Engineer: The target is a Clostridium [ribosomal protein bS18]-alanine N-acetyltransferase: MDNLSVENINENNIFGIEEISELSFHSPWSLESIKKELSNSYANYVVLKLQDKHIGFAGAWVIFDEAHITNIAIHPNYRGLGYSHIIMDALLEKCKNAGANSMTLEVRASNIAAQKLYEGYGFKVEGIRKNYYDNPKEDGYIMWKYDI

The starting nanobody is: QVQLVESGGGLVQAGDSLRLSCAASGRTSSRSVMGWFRQALGKEREFVAVINGSGSRTYYTDSVKGRFTISRDNAKNTVYLQMNSLKPEDTAVYYCARRDRGPLREFLQGLGVDYWGQGTQVTVSS

A model of the two together, with the target as the first chain:
């Protein structure tokens, strides 16, 4: 808890994002892809740092007035400790400041924990995309939050 | 029933300009997102430009930024694509598209497009 901070994505914390991505996703981001988000004017990323360790990140593309969440991840060793709420609050505020008044995301139908987190933030399922995800093949839910 | 009809295509030389028009008929909505896509021979259709309902915000694919301008005239229910400094690589069939529902990210991928136009050919000779 001491020295907990939220940073914007930068040339130094991309390595932390890469590590968290490797530990969290079936198809982890390459460093080159993460670097592209640095130069993407529509990208809005936050990185959570505890002391000297990057422990989570989240991002969205804000296009027009819609925020489209791309990724949310917490380092496995720091999950279940409330850090997801800190990073969600930070991402929401950053997207509001970038001009968003709504937010949307995709989530696996089987990912009940993430869905409950999103529901707690006022997201609601508004669509289903059959076989949207691979490894394993699975439906994706489209969730929306309005009036952010 | 909404129909979208593109016009203004043609054969031009590199460096020239063209203005495409997309006239919509049927139900109008100043809140509908409109966009342009293009498909070169042997390639997949790709996003070019998008404009929000009021016309106040736009977004472009990188290869056309600074050269192409999307605009709209809601009184005429028409969307325009001003194409300046044309390059041979801009040669394609250009399609108008409309989104009424769904995430903008899907629309930019050519998914969740509610209405497509029939297309107009733009050919840029070197």
């Amino acid at each position: 808890m001491d020295n907990l901070s939220v940073e914007n994505i930068n040339e130094n914390n991309i390595f932390g994002i890469e590590e968290i991505s490797e530990l969290s996703f079936h198809s982890p981001w390459s460093l080159e892809s993460i670097k592209k988000e640095l130069s993407n004017s529509y990208a809005n990323y936050v990185v959570l740092k505890l002391q000297d360790k990057h422990i989570g990140f989240a991002g969205a593309w804000v296009i027009f007035d819609e925020a489209h969440i791309t990724n949310i991840a917490i380092h496995p060793n720091y999950r279940g400790l409330g850090y997801s709420h800190i990073i969600m609050d930070a991402l929401l505020e950053k997207c509001k400041n970038a001009g968003a008044n709504s937010m949307t995301l995709e989530v696996r139908a089987s990912n009940i924990a993430a869905q409950k987190l999103y529901e707690g933030y006022g997201f609601k399922v508004e669509g289903i995309r059959k076989n949207y995800y691979d490894n394993p093949k699975e439906d994706g839910y489209i969730m929306w939050k309005y009036d952010i | 029933q909404v129909q979208l009809v593109e016009s203004g295509g043609g054969l031009v030389q590199a460096g020239d300009s063209l203005r495409l028009s997309c006239a919509a008929s049927g139900r109008t909505s100043s809140r509908s997102v409109m966009g342009w896509f293009r498909q070169a021979l042997g390639k997949e259709r790709e996003f070019v430009a998008v404009i929000n309902g009021s016309g106040s915000r736009t977004y472009y694919t990188d290869s056309v930024k600074g050269r192409f301008t999307i605009s709209r005239d809601n009184a005429k229910n028409t969307v325009y694509l001003q194409m300046n400094s044309l390059k041979p690589e801009d040669t394609a069939v250009y399609y108008c598209a409309r989104r009424d529902r769904g995430p903008l990210r899907e629309f930019l991928q050519g998914l969740g497009v509610d209405y497509w136009g029939q297309g107009t050919q733009v050919t840029v000779s070197s």

Where does it sit?

Analyst: On target strands bearing Trp61, Ile63, Glu66, His68 and Arg129, and loops bearing Tyr42 and Phe64. The binder's CDR2 gathers around Phe64, while CDR3 lies across the strands and forms salt bridges with the target's Glu66, Glu106 and Arg129. Numbering runs sequentially along each chain, without an antibody scheme. Every structure and binding effect here comes from computational prediction, not measurement.

Engineer: What does Tyr59Leu do in CDR2?

Analyst: It ranks better and becomes the baseline. Leucine keeps tyrosine's packing against the target's Tyr42 and adds Phe64, while the binder's Arg105 gains contact with target Trp61. A compact, branched side chain may fit more easily among these rings.

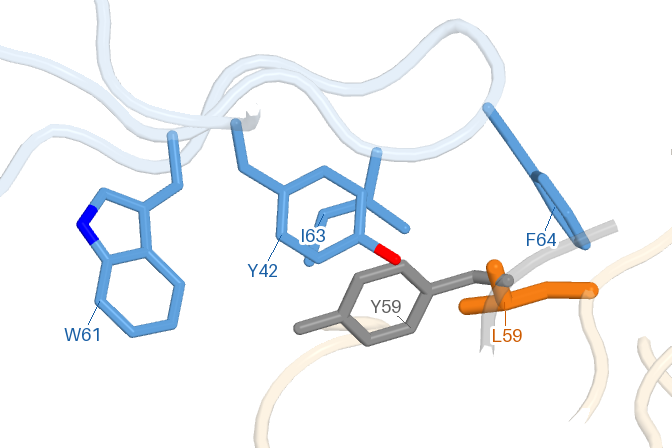
Tyr59Leu beside target Tyr42 and Phe64, with the old side chain gray, the new one orange and target residues blue. Here and below, any dashes link polar atoms that lie close in one sampled model; some don't hold up in repeat predictions, and the text doesn't count them.

Engineer: And Pro103Arg in CDR3?

Analyst: The ranking is essentially unchanged, so the baseline stays. Proline rests on the target's Thr104 and Ile142. Arginine also reaches His68 and Trp144 and forms a salt bridge with target Glu106, but approaches the positive Arg129. That repulsion may offset the gains.

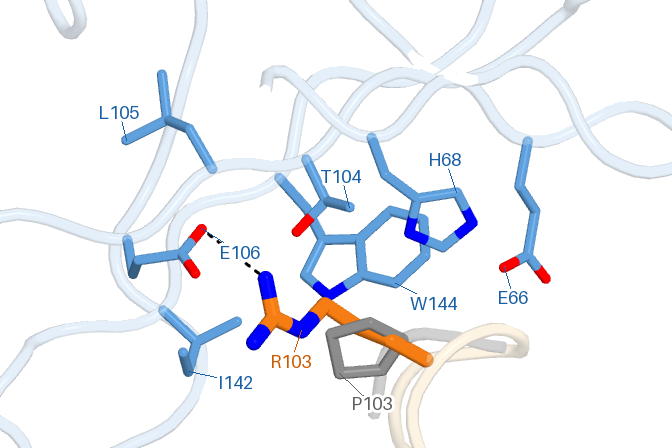
Pro103Arg with target His68, Thr104, Glu106, Ile142 and Trp144.

Engineer: What about Asn52Ser + Arg101Trp + Pro103Arg + Leu104Asp?

Analyst: This mutant ranks far worse, with no reliable pose. In the baseline, binder Asn52 touches target Phe64, Arg101 pairs with target Glu126, and Leu104 lies against target Ile63 and Phe64. Putting aspartate by that hydrophobic patch, near the target's Glu66, is a plausible cost, though it cannot be separated from the other changes.

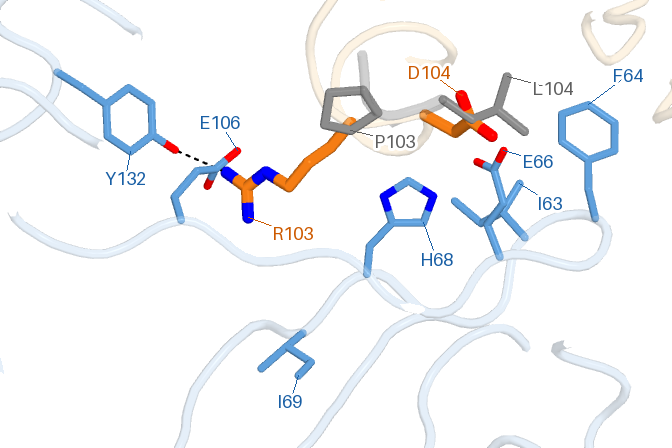
Pro103Arg and Leu104Asp with target Ile63, Phe64, Glu66 and His68.

Engineer: How does Val50Ile + Pro103Arg + Arg105Tyr + Glu106Asp fare?

Analyst: It is predicted to bind much more tightly, and all four substitutions enter the baseline. Ile50 keeps valine's contact with target Phe64. Tyr105 stays against target Trp61 and His68 but gives up arginine's salt bridge to target Glu106. Arg103 now supplies that bridge and hydrogen bonds to His68. The shorter Asp106 still pairs with target Arg129. Nearby, binder Val33 picks up Phe64, Phe47 picks up Tyr42, and Leu59 trades Phe64 for Ile63.

Since Pro103Arg alone makes little difference, the gain seems to need the other changes. Perhaps tyrosine suits the aromatic surface while Arg103 takes over the charge pairing.

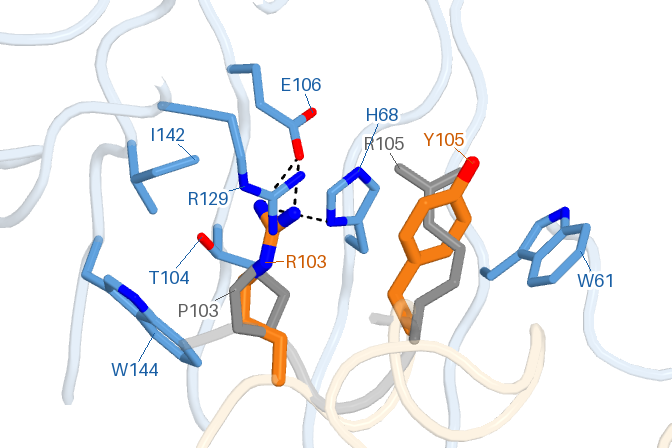
Pro103Arg and Arg105Tyr with target Trp61, His68, Glu106 and Arg129.

Engineer: What happens with Tyr105Glu?

Analyst: Predicted binding is much weaker, and no dependable pose emerges. Glutamate removes the ring lying against target Trp61 and His68 and brings negative charge toward target Glu106. Either could hurt, and as a lone substitution it shows how sensitive this position is.

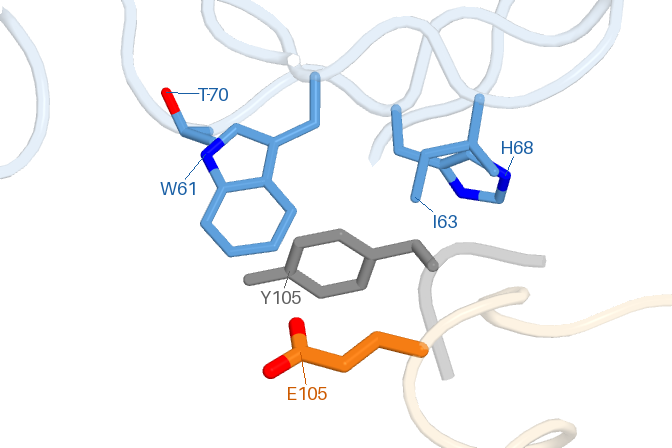
Tyr105Glu with target Trp61, Ile63, His68 and Thr70.

Engineer: And Gln109Met, further along CDR3?

Analyst: It ranks about level and is not kept. Glutamine touches the target's Trp61, whereas methionine finds no consistent partner, so that contact appears dispensable.

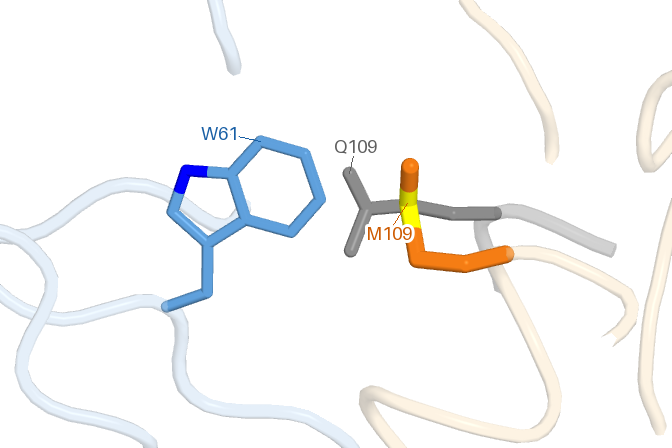
Gln109Met beside target Trp61.

Engineer: What comes of Ile51Leu + Asp106Gln?

Analyst: The mutant ranks far worse and has no convincing placement. Binder Ile51 only grazes target Phe64, but Asp106 holds the salt bridge to Arg129, which neutral glutamine cannot make. The lost charge is the likelier cause, although Leu51 could also disturb CDR2.

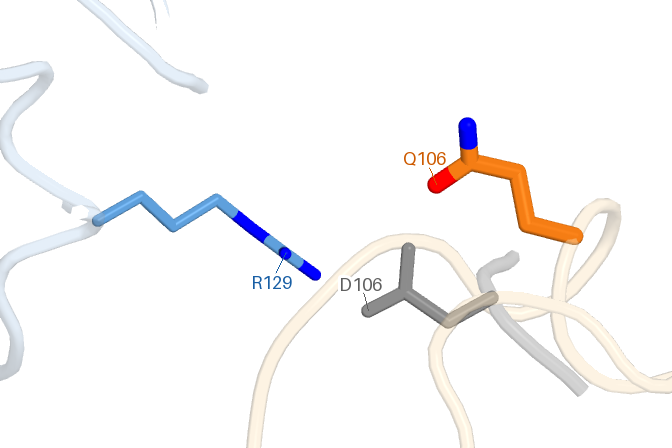
Asp106Gln beside target Arg129.

Engineer: How about Asn52Asp + Leu104Ala + Tyr105Arg + Leu108Ile?

Analyst: It is predicted to bind more weakly. Ala104 keeps the backbone hydrogen bond to target Glu66 and the contact with Ile63, but loses leucine's packing on Phe64 and Glu66. Arg105 stays on target Trp61 and His68, adding a salt bridge to Glu106 and a hydrogen bond to the Ile69 backbone. Asp52 and Ile108 keep their predecessors' partners, and binder Arg57 swaps its hydrogen bond to the Phe64 backbone for a salt bridge with Asp65. The new polar contacts apparently fail to make up for what is lost.

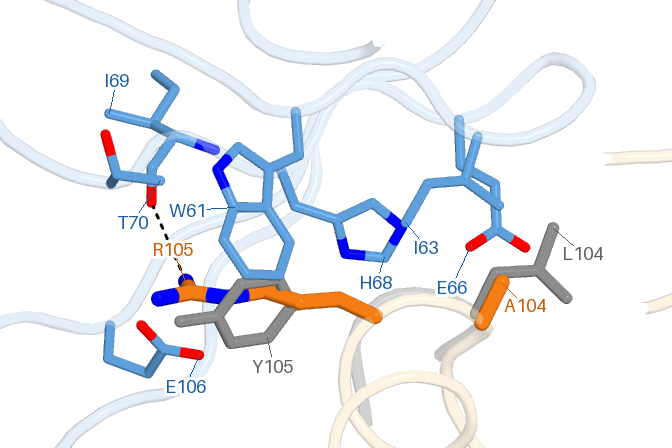
Tyr105Arg and Leu104Ala with target Trp61, Ile63, Glu66, His68, Ile69 and Glu106.

Engineer: What does Val33Ile + Asp106Asn give?

Analyst: A far worse ranking. In CDR1, Ile33 touches target Phe64 as valine does. Asn106 loses the Arg129 salt bridge and only brushes the target's Glu106 and Tyr132. Other contacts shift too: binder Phe47 leaves Tyr42, and Leu59 moves from Ile63 to Phe64. Asparagine is nearly aspartate's shape, which points to charge as the missing feature, though Ile33 may contribute.

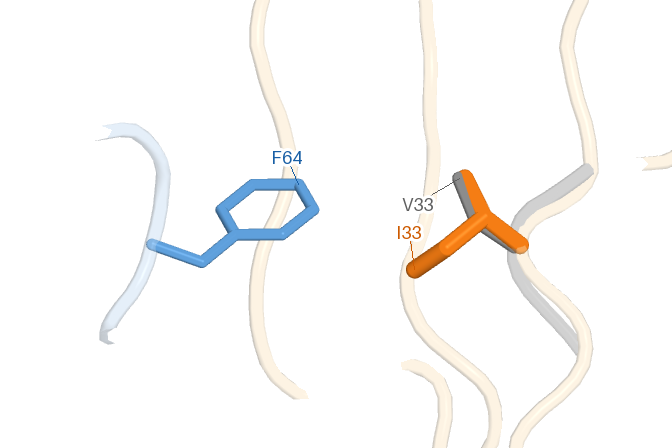
Val33Ile beside target Phe64, with the old binder laid onto the new pose.

Engineer: And Arg57Phe + Thr58Ser + Leu59Phe + Asp106His?

Analyst: Much weaker predicted binding, without a trustworthy pose. Phenylalanine cannot replace the side-chain hydrogen bonding of binder Arg57, which engages the target's Phe64 backbone. Phe59 puts a ring where leucine fits against target Tyr42 and Ile63, and His106 removes the acid facing Arg129. Thr58 is only marginally involved, but no single culprit can be identified.

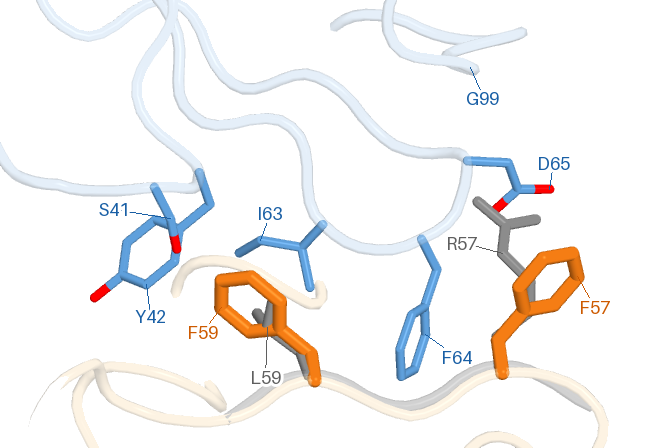
Leu59Phe and Arg57Phe near target Tyr42, Ile63 and Phe64, with the mutant laid onto the baseline pose.

Engineer: What is the effect of Arg103His + Leu108Asn?

Analyst: This pair ranks far worse, and its placement is uncertain. Histidine lacks the reach and steady charge with which Arg103 engages target Glu106. Asparagine puts a polar amide where Leu108 nestles against target Tyr42, Trp61 and Ile63. Both changes could plausibly be costly.

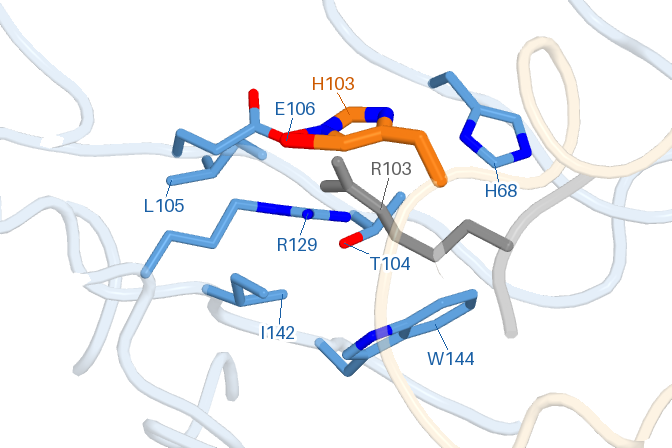
Arg103His with target His68, Thr104, Glu106, Arg129 and Trp144.

Engineer: What about Thr58Ala?

Analyst: The ranking hardly moves, and the baseline stands. Both side chains only skim the target's Phe64, so threonine seems to contribute little.

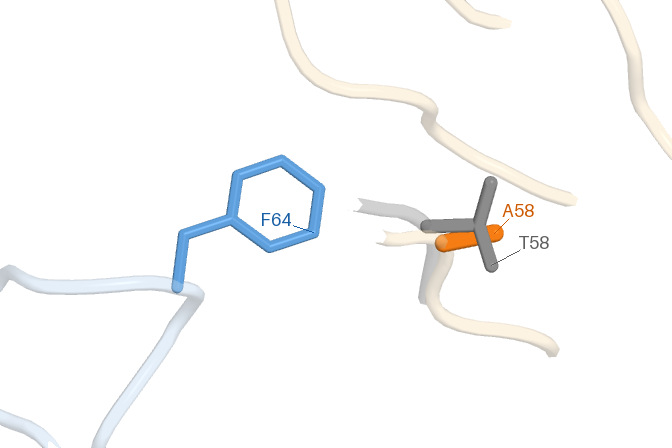
Thr58Ala beside target Phe64.

Engineer: How does Leu104Ala + Tyr105Arg do as a pair?

Analyst: It is predicted to bind much more weakly. Ala104 again loses packing on target Phe64 and Glu66. Arg105 touches target Trp61, Ile63 and His68, this time without a salt bridge. Binder Arg99 also loses its bridge to Glu66, and Arg103 leaves target Thr104. The drop is milder when Asn52Asp + Leu108Ile accompany this pair, so one or both may compensate.

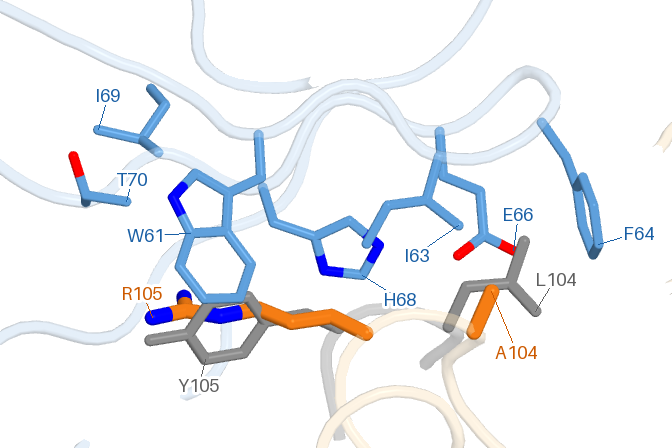
Tyr105Arg and Leu104Ala with target Trp61, Ile63, Phe64, Glu66 and His68.

Engineer: And Ile50Gly + Leu59Val + Arg103Tyr + Leu104Ala?

Analyst: It ranks far worse, with no credible pose. Binder positions 50, 59 and 104 all shrink, probably stripping hydrophobic cover from the target's Tyr42, Ile63 and Phe64. Tyr103 also lacks the charge to pair with target Glu106.

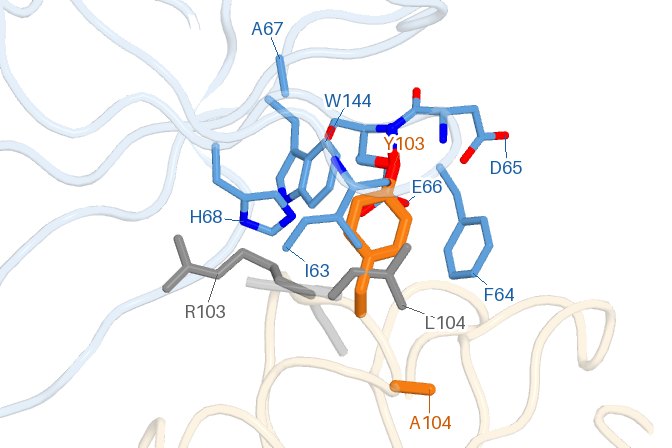
Arg103Tyr and Leu104Ala with target Ile63, Phe64, Glu66, His68 and Trp144.

Engineer: What does Ile51Ala + Arg57Val do?

Analyst: Predicted binding is far weaker, and the pose is unresolved. Valine has neither Arg57's length for lying along target Phe64 nor its polar tip for bonding to that backbone. Ile51 hardly meets the target, but trimming it may loosen CDR2 from within.

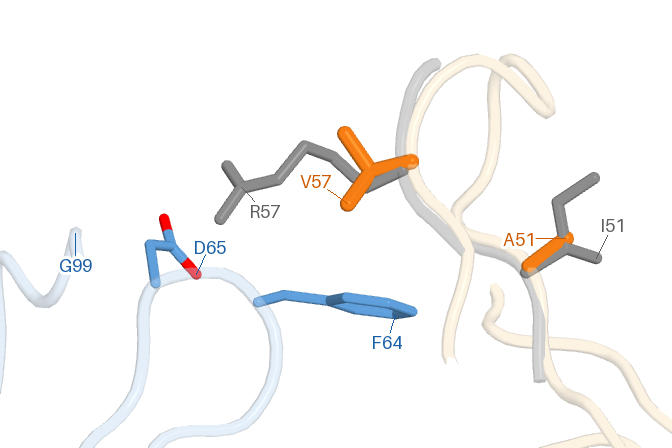
Arg57Val and Ile51Ala near target Phe64 and Asp65, with the mutant laid onto the baseline pose.

Engineer: How does Ile50Val + Leu59Tyr + Arg103Pro + Leu111Glu compare?

Analyst: It ranks far worse and yields no reliable pose. Three substitutions restore starting residues, and Glu111 adds charge at a position with no lasting target contact. With Pro103 alongside Tyr105, neither position can form a salt bridge to target Glu106. That may matter, but the reversions in CDR2 and the new acid cloud the reading.

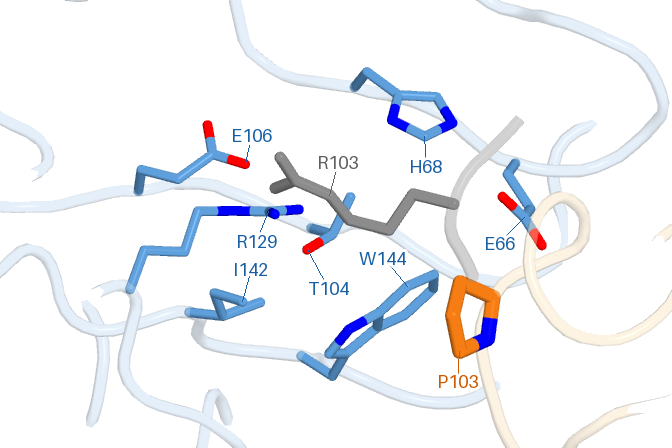
Arg103Pro with target His68, Thr104, Glu106, Ile142 and Trp144.

Engineer: What about Leu59Asp + Leu108Ile?

Analyst: This mutant is predicted to bind more tightly and becomes the baseline. Asp59 gives up leucine's contact with target Ile63 but keeps touching Tyr42 and adds a hydrogen bond to it. Ile108 retains the target's Tyr42, Trp61 and Ile63, while binder Val33 loses Phe64. The hydrogen bond or isoleucine's different branching could explain the gain, and neither substitution is tested alone.

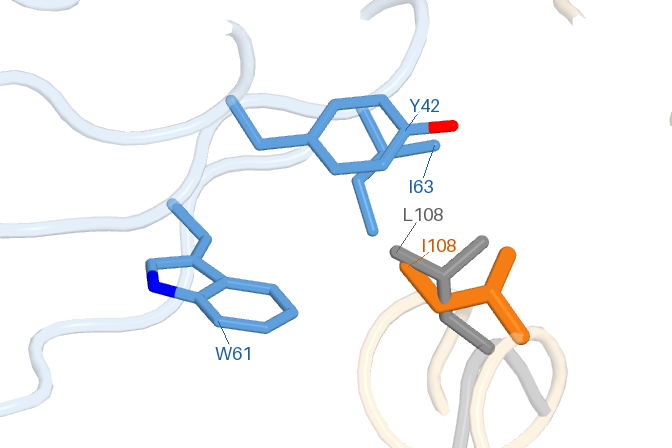
Leu108Ile with target Tyr42, Trp61 and Ile63.

Engineer: Which design leads overall?

Analyst: That one, which carries Val50Ile + Tyr59Asp + Pro103Arg + Arg105Tyr + Glu106Asp + Leu108Ile relative to the start. It ranks far better than the starting nanobody, and its interface is predicted with confidence.

Its sequence is: QVQLVESGGGLVQAGDSLRLSCAASGRTSSRSVMGWFRQALGKEREFVAIINGSGSRTDYTDSVKGRFTISRDNAKNTVYLQMNSLKPEDTAVYYCARRDRGRLYDFIQGLGVDYWGQGTQVTVSS

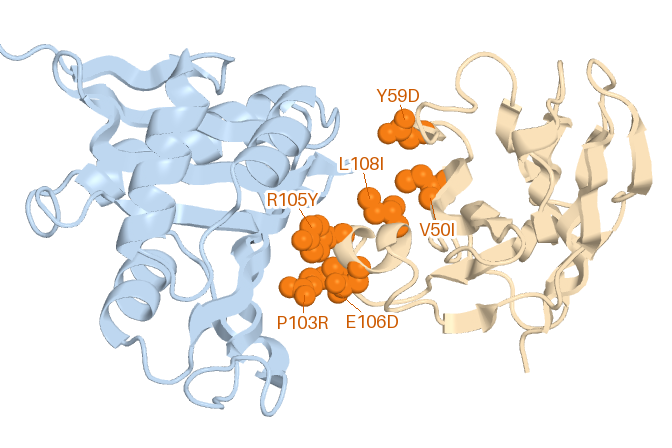
The final complex, with the target pale blue, the binder pale orange and side chains that differ from the start as orange spheres.

Engineer: So what does this target want from a binder?

Analyst: The predictions favor hydrophobic cover over the target's Tyr42, Trp61, Ile63 and Phe64, supplied by binder Ile50, Leu104 and Ile108, with Tyr105 against target Trp61, His68 and Thr70. Around that, they favor matched charges: binder Arg99 with target Glu66, Arg103 with target Glu106, and Asp106 with target Arg129. In CDR2, the favored design keeps Asn52 against Phe64 and Arg57 bonded to its backbone. Position 59 does well with something smaller than tyrosine that still meets Tyr42, whether leucine or, alongside Ile108, aspartate. Positions 58 and 109 tolerate the changes tried.

The clearest thing to avoid is glutamate at binder position 105. Mutants that remove the acid at 106, shrink Leu104, replace Arg57 or make 108 polar also all rank worse, though always in company with other substitutions. Extra contacts alone do not secure a better prediction: the favored design keeps the hydrophobic patch covered and the surrounding charges paired at the same time.